The surface covered by this nanobody lay on ribosome-binding factor A from Spirochaetales. It ran along one face of a helix, across neighbouring strands and onto loops bearing methionine, phenylalanine and leucine. All structures were computed, and every verdict on binding came from a prediction of interface quality rather than a measurement.

Target sequence: MGNFRLQKVEHQITQIVSELILKGEIKDHRVNSMLSISAVEVSRDLAYARIHISAFLKDRELGEAVEGLNSAAGFIQRQLGKRMRTRNTPKLTFVRDDGISKGFEVTQKLKELNVQQQEPGEDDPSGSDSHT

Starting nanobody: QVQLQESGGGLVQAGGSLRLSCAASGRGVIILTMAWFRQTPGKEREFVAAINEVLGDTLYADSVKGRLTISRGNAKNTVSLQMNVLKPDDTAVYYCAAAALEGPGTPYYWGQGTQVTVSS

The predicted pose of the binder on its target:
């Protein structure tokens, strides 16, 4: 019941905030257009949302970017209110997510173990690891 | 699900050039940002360059400014890395990465990597 409604709201928040970031609409020098949203968690009453931010950047710059996003949270909330057509717009908190760095480290270790048993190839487009 | 396929790696003499390419494929997803990383065995992964697929904005690591250029490719969801004036220190496995809009987040996808070796 509430699960689909919350997921839909989380998708809308992801889409709208991603658009604001990608189009450079957030006016804070610490916020750049390369930031990504790794997760959105919305409370059941839609009063609060926690937005996890990651980037293809150094940890220091990610921390500064999150501070910039939190400084702009009121503006971002207003933009959400205009675009979501809901009476209640959640208050936003942005938190850093180190998932890019952590995910890459795990993948690299697994790849290193596999390479020890195989000759490295440039590409393998016919490989069994392909998805689509 | 998004798959990334790198190409263009190889062996090159110092001072030479290479062009890496990466194509992202997947149904029902929008690619937001693509990037290149590189890694030498025993060292941490190093960011090289990123491009915003919407505005075309680019970002470079300080260590590669002026020598490496990221650009959108001719095909949809394709990025390339033009590598000029290559140095032995540029020897690494180069990984393509993408952030894709998918559900309530923008998950990251990684390629398998392509080896670049710069001989002196």
């Amino acid at each position: 019941m509430g699960n689909f409604r919350l997921q839909k709201v989380e998708h809308q928040i992801t889409q709208i905030v991603s658009e604001l970031i990608l189009k450079g609409e957030i006016k804070d020098h610490r916020v750049n257009s390369m930031l990504s949203i790794s997760a959105v968690e919305v409370s059941r009453d839609l009063a609060y949302a926690r937005i996890h931010i990651s980037a293809f950047l150094k940890d220091r710059e990610l921390g500064e970017a999150v501070e910039g996003l939190n400084s702009a949270a009121g503006f971002i909330q207003r933009q959400l209110g205009k675009r979501m057509r809901t009476r209640n717009t959640p208050k936003l908190t942005f938190v850093r997510d180190d998932g890019i760095s952590k995910g890459f480290e795990v993948t690299q270790k697994l790849k290193e173990l596999n390479v020890q048993q195989q000759e490295p190839g440039e590409d393998d487009p016919s490989g069994s690891d392909s998805h689509t | 699900q998004v798959q990334l396929q790198e190409s263009g790696g190889g062996l090159v003499q110092a001072g030479g050039s290479l062009r890496l390419s990466c194509a992202a494929s997947g149904r029902g997803v929008i690619i937001l940002t693509m990037a290149w990383f590189r890694q030498t065995p025993g060292k941490e992964r190093e960011f090289v360059a990123a491009i915003n697929e919407v505005l075309g904005d680019t970002l470079y690591a300080d260590s590669v400014k002026g020598r490496l250029t990221i650009s959108r490719g001719n095909a949809k969801n394709t990025v390339s890395l033009q590598m000029n004036v290559l140095k032995p220190d540029d020897t690494a496995v180069y990984y393509c990465a993408a952030a894709a809009l998918e559900g309530p987040g923008t998950p990251y996808y990684w390629g398998q990597g392509t080896q670049v070796t710069v001989s002196s």

Residues are numbered sequentially along each chain, not by an antibody scheme. Each variant was built on the best design so far, called the parent.

## Variant 1: positions 35, 59 and 104

Glycine in place of Ala35, valine in place of Leu59 and glutamate in place of Pro104 made a poorer predicted binder. In the parent, Ala35 had met target Phe56, Leu59 target Met34 and Leu57, and Pro104 target His11 and Thr14. Shortening two nonpolar side chains may have loosened the fit, but no reliable pose emerged to show it.

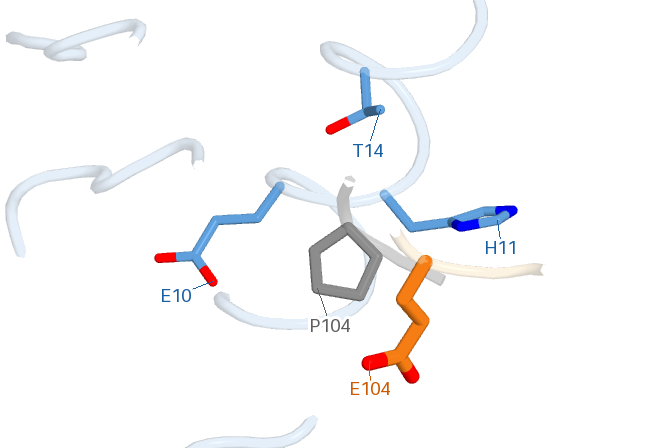
Glutamate (orange) in place of Pro104 (gray), with target Glu10, His11 and Thr14 in blue. Each close-up shows one of several predicted models, with close polar atoms joined by dashes; the text counts only contacts that most of the models share.

## Variant 2: position 30

Arginine in place of Ile30 raised predicted affinity. The isoleucine, in CDR1, had no lasting partner, whereas the long, positive arginine formed a salt bridge with Glu19 on the target helix. That pairing probably explained the gain, and this variant became the parent.

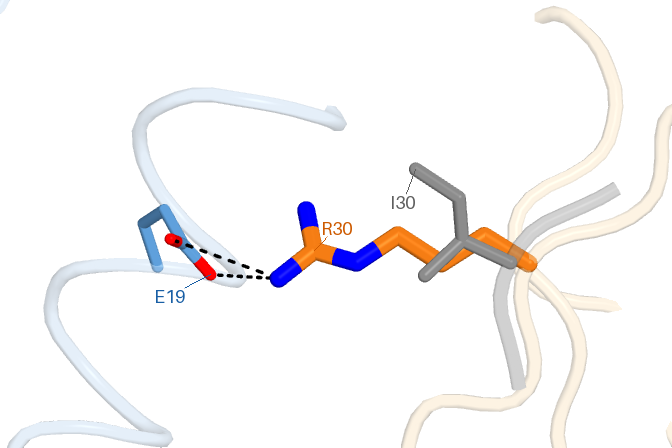
Arginine in place of Ile30, with target Glu19.

## Variant 3: position 109

With asparagine in place of Tyr109, the modelled interface deteriorated sharply. Neither residue made steady contact with the target, yet the binder shifted, losing packing between its Phe47 and target Leu57 and between its Asn52 and target Leu22. The aromatic ring may have supported CDR3 from within the nanobody.

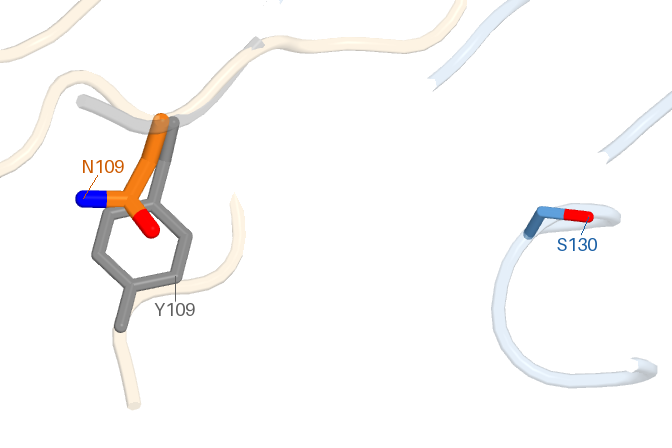
Asparagine in place of Tyr109, with target Ser130.

## Variant 4: positions 52 and 105

Glutamine in place of Asn52, with aspartate in place of Gly105, was far inferior by the score. Asn52, in CDR2, had hydrogen-bonded to target Ser33 and the backbone of target Leu22, while Gly105 had only grazed the surface. The variant could not be placed with confidence. A longer amide might have overshot its partners, or the aspartate might have crowded the target.

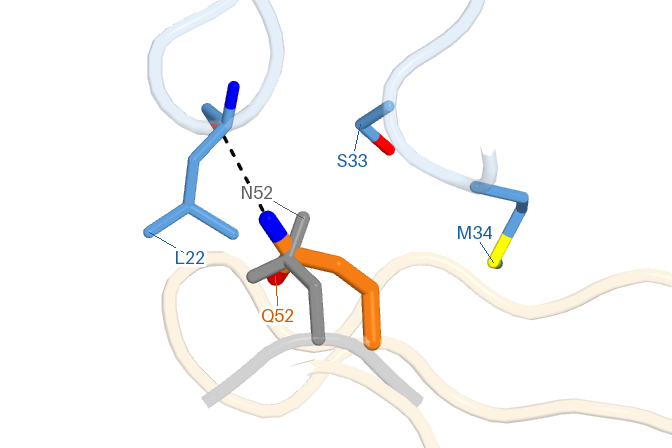
Glutamine in place of Asn52, with target Leu22, Ser33 and Met34.

## Variant 5: positions 104 and 107

Alanine in place of Pro104 and lysine in place of Pro107 were together expected to enhance affinity. Ala104 kept the backbone hydrogen bond to target Thr14 and added packing against target His11, while binder Thr106 settled against target Ser36. Position 107 still had no regular partner. Removing two prolines may have let CDR3 relax, and both substitutions were carried forward.

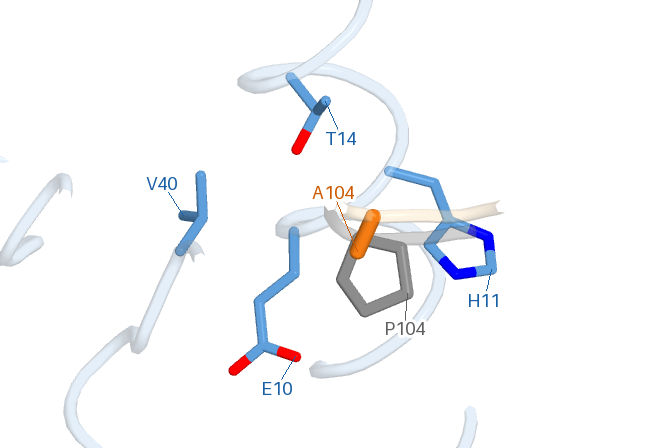
Alanine in place of Pro104, with target Glu10, His11, Thr14 and Val40.

## Variant 6: positions 33, 52 and 106

Glutamine in place of Thr33, leucine in place of Asn52 and isoleucine in place of Thr106 gave much lower predicted affinity. No dependable pose was found. Thr33 had rested on target Met34, and Thr106 had hydrogen-bonded to the backbone of target Ile37. Leucine and isoleucine cannot make side-chain hydrogen bonds, a plausible cost at two polar sites, though no substitution was isolated.

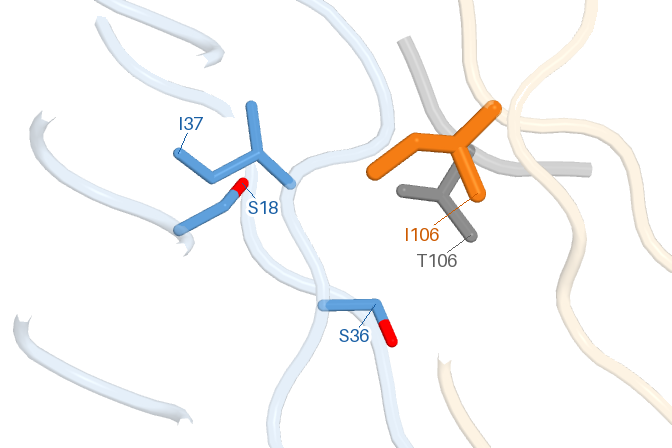
Isoleucine in place of Thr106, superimposed on the parent's pose, with target Ser18, Ser36 and Ile37.

## Variant 7: position 32

Alanine in place of Leu32 left predicted affinity about the same. Even a methyl group reached target Leu22, and binder Leu55 now leaned on that residue too, perhaps compensating for the lost bulk. The parent kept its leucine.

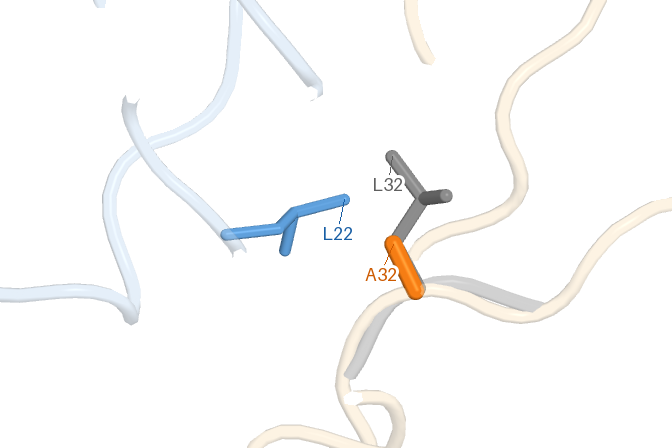
Alanine in place of Leu32, with target Leu22 and the parent overlaid on the new pose.

## Variant 8: position 32 again

Phenylalanine in place of Leu32 was inferior by the score. The ring still met target Leu22, but neighbouring binder Thr33 traded target Met34 for Phe56. Since alanine had been tolerated, this site seemed to accept a smaller side chain more readily than a bulky aromatic one.

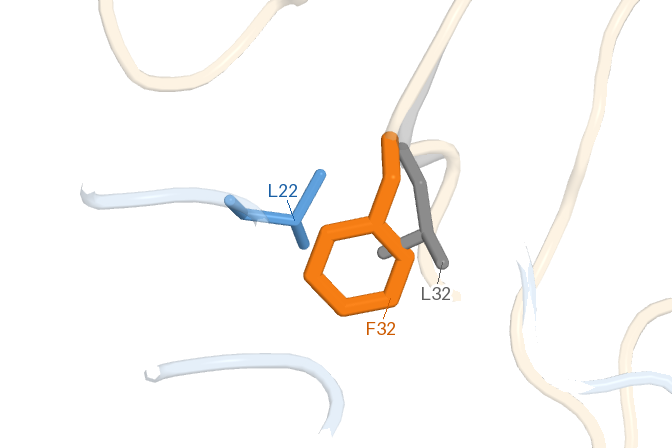
Phenylalanine in place of Leu32, with target Leu22 and the parent overlaid on the new pose.

## Variant 9: positions 32, 101 and 108

Isoleucine in place of Leu32, tyrosine in place of Leu101 and phenylalanine in place of Tyr108 made a much poorer predicted binder. Ile32 lost hold of target Leu22, and Tyr101 found no stable partner. Phe108 still lay against target Phe56, but lacked the tyrosine's hydrogen bonds to target Ser54 and Ala55. The salt bridge from binder Arg30 also vanished, so several losses may have added up.

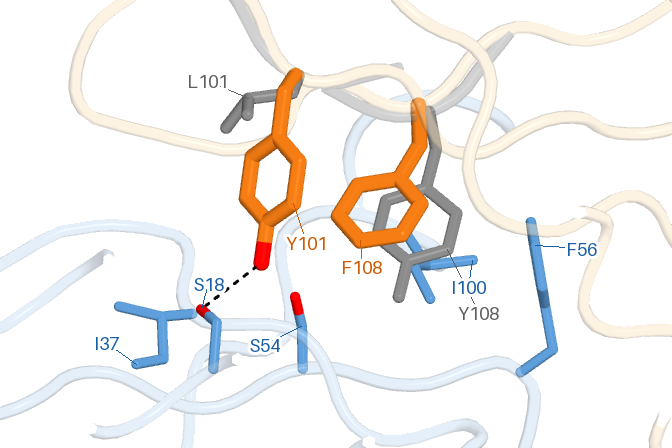
Phenylalanine in place of Tyr108 and tyrosine in place of Leu101, with target Ser18, Ser54 and Phe56 and the parent overlaid on the new pose.

## Variant 10: position 108

Glutamine in place of Tyr108 was expected to reduce affinity. It retained contact with target Phe56 but gave up both packing and hydrogen bonds at target Ser54 and Ala55. A polar group alone was apparently no substitute for a hydroxyl held on a broad, rigid ring.

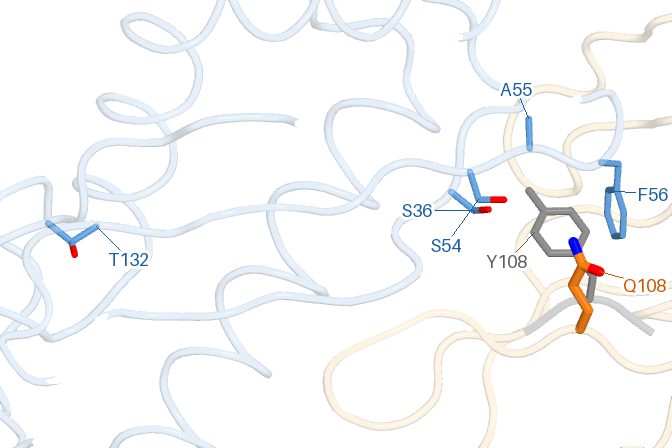
Glutamine in place of Tyr108, with target Ser36, Ser54, Ala55 and Phe56.

## Variant 11: positions 32, 33 and 108

With glutamate in place of Leu32, leucine in place of Thr33 and lysine in place of Tyr108, the modelled interface improved. Glu32 still touched target Leu22, and Leu33 now spanned target Met34 and Phe56. Lys108 hydrogen-bonded to target Ser54 and Ala55, although it approached the like charge of target Lys58, and binder Arg30 lost its salt bridge. Broader hydrophobic packing may have outweighed those costs. All three substitutions entered the parent.

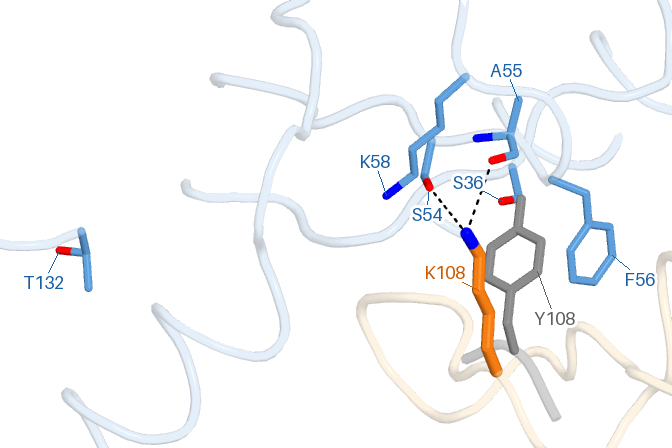
Lysine in place of Tyr108, with target Ser54, Ala55, Phe56 and Lys58.

## Variant 12: positions 33, 55 and 104

Threonine in place of Leu33, arginine in place of Leu55 and glycine in place of Ala104 came out roughly level by the score. Thr33 kept target Phe56 but lost Met34. Arg55 hydrogen-bonded to the backbone of target Lys23, and the Gly104 backbone to target His11 and Thr14. These bonds perhaps offset the lost packing, and the parent was retained.

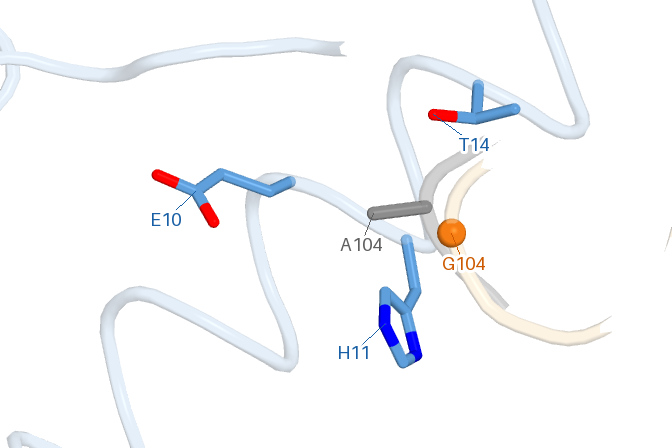
Glycine in place of Ala104, with target Glu10, His11 and Thr14.

## Variant 13: positions 53, 103 and 108

Methionine in place of Glu53, isoleucine in place of Gly103 and tyrosine in place of Lys108 produced a better predicted binder. Where glycine had only brushed the helix, Ile103 lay against target His11 and made a backbone hydrogen bond to target Gln15. Tyr108 bonded to target Ser36 and Ser54 and removed the charge near target Lys58. Met53 made no consistent contact, while binder Arg30 regained its salt bridge. The credit could not be divided, and all three were kept.

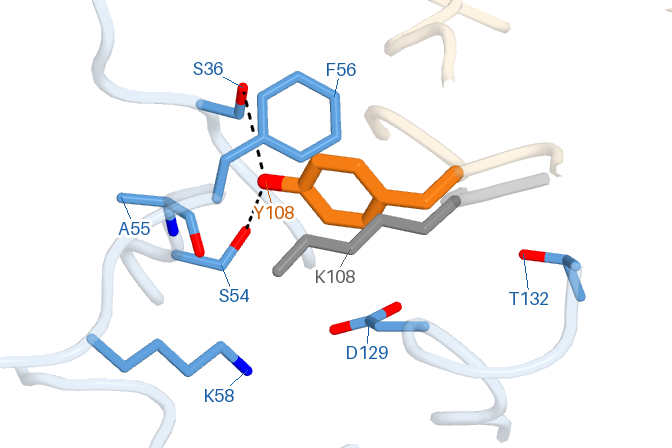
Tyrosine in place of Lys108, with target Ser36, Ser54, Phe56 and Lys58.

## Variant 14: positions 33 and 103

Threonine in place of Leu33 and glycine in place of Ile103 lowered predicted affinity. Thr33 no longer reached target Phe56. Gly103 made backbone hydrogen bonds but lost the packing against target His11, and binder Leu101 drew away from target Gln15 and Ser18. Because Thr33 had been tolerated in variant 12, the looser fit along the helix seemed the likelier cause, though neither substitution was tested alone.

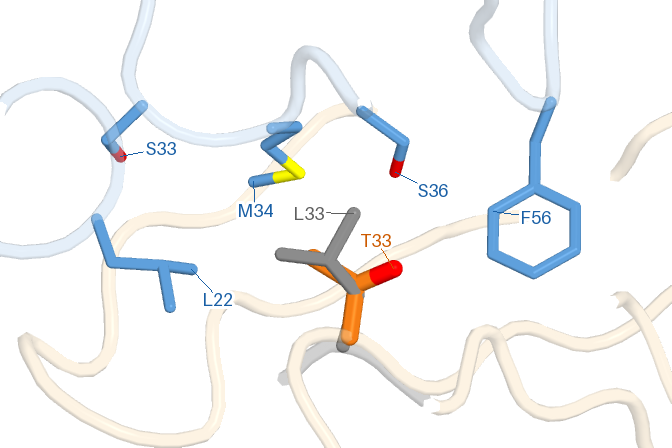
Threonine in place of Leu33, with target Leu22, Met34 and Phe56.

## Variant 15: position 102

Lysine in place of Glu102 made little difference to predicted affinity. The pose shifted, but the hydrogen bond to target Gln15 survived. That bond used the binder's backbone, which probably explained why reversing the side-chain charge mattered so little. The glutamate stayed.

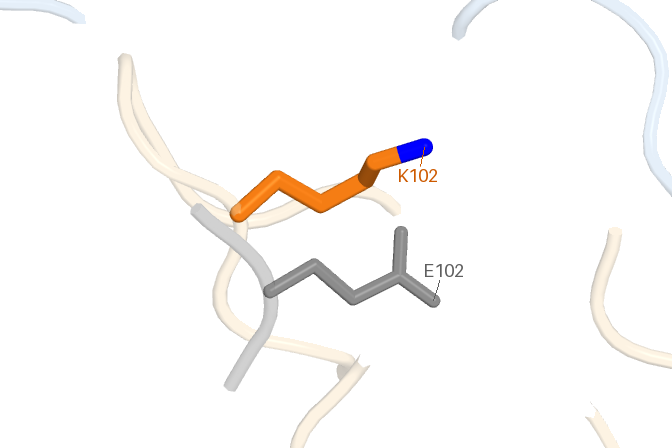
Lysine in place of Glu102, with no target residue near enough to draw.

## Variant 16: positions 33, 50 and 108

Glutamate in place of Leu33, isoleucine in place of Ala50 and glycine in place of Tyr108 were expected to reduce affinity greatly. Leu33 had covered target Met34 and Phe56, Ala50 had skimmed both, and Tyr108 had also flanked that phenylalanine. Added charge, crowding or the missing ring could each have spoiled this hydrophobic cluster, but the pose was too uncertain to say.

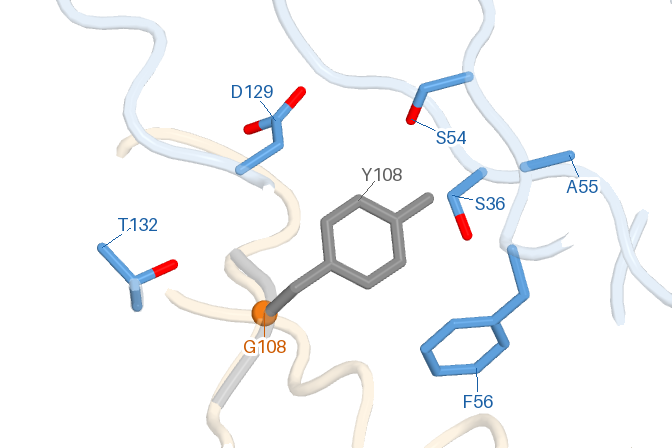
Glycine in place of Tyr108, superimposed on the parent's pose, with target Ser36, Ser54 and Phe56.

## The resulting design

Variant 13 was the best overall, a far better predicted binder than the start, with a confidently modelled interface. Its new residues were Arg30, Glu32, Leu33, Met53, Ile103, Ala104 and Lys107.

Final sequence: QVQLQESGGGLVQAGGSLRLSCAASGRGVRIELMAWFRQTPGKEREFVAAINMVLGDTLYADSVKGRLTISRGNAKNTVSLQMNVLKPDDTAVYYCAAAALEIAGTKYYWGQGTQVTVSS

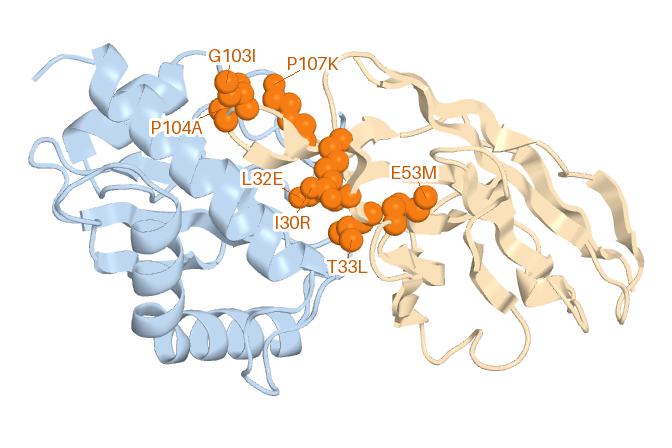
The final complex, with the target pale blue, the binder pale orange and side chains that differ from the start as orange spheres.

The predictions favored a nonpolar enclosure for target Phe56, supplied by binder Leu33, Ala35, Phe37, Phe47, Ala97, Ala99 and Tyr108. Position 108 appeared to need both packing and hydrogen bonding, which tyrosine provided without a charge. Nearby, the models favored keeping the short amide of Asn52 against target Leu22 and Ser33, and Thr106 paired with the backbone of target Ile37. Along the helix, they favored a positive side chain at binder position 30 for target Glu19 and, less certainly, a hydrophobic one at 103 for target His11.

On the binder, the predictions argued against phenylalanine at 32, glutamine at 108 and asparagine at 109, even though Tyr109 had no steady target contact. With less certainty, since these came in combinations, they also discouraged replacing Asn52, stripping away the side chain at 108, or putting charge into the hydrophobic cluster around target Met34 and Phe56.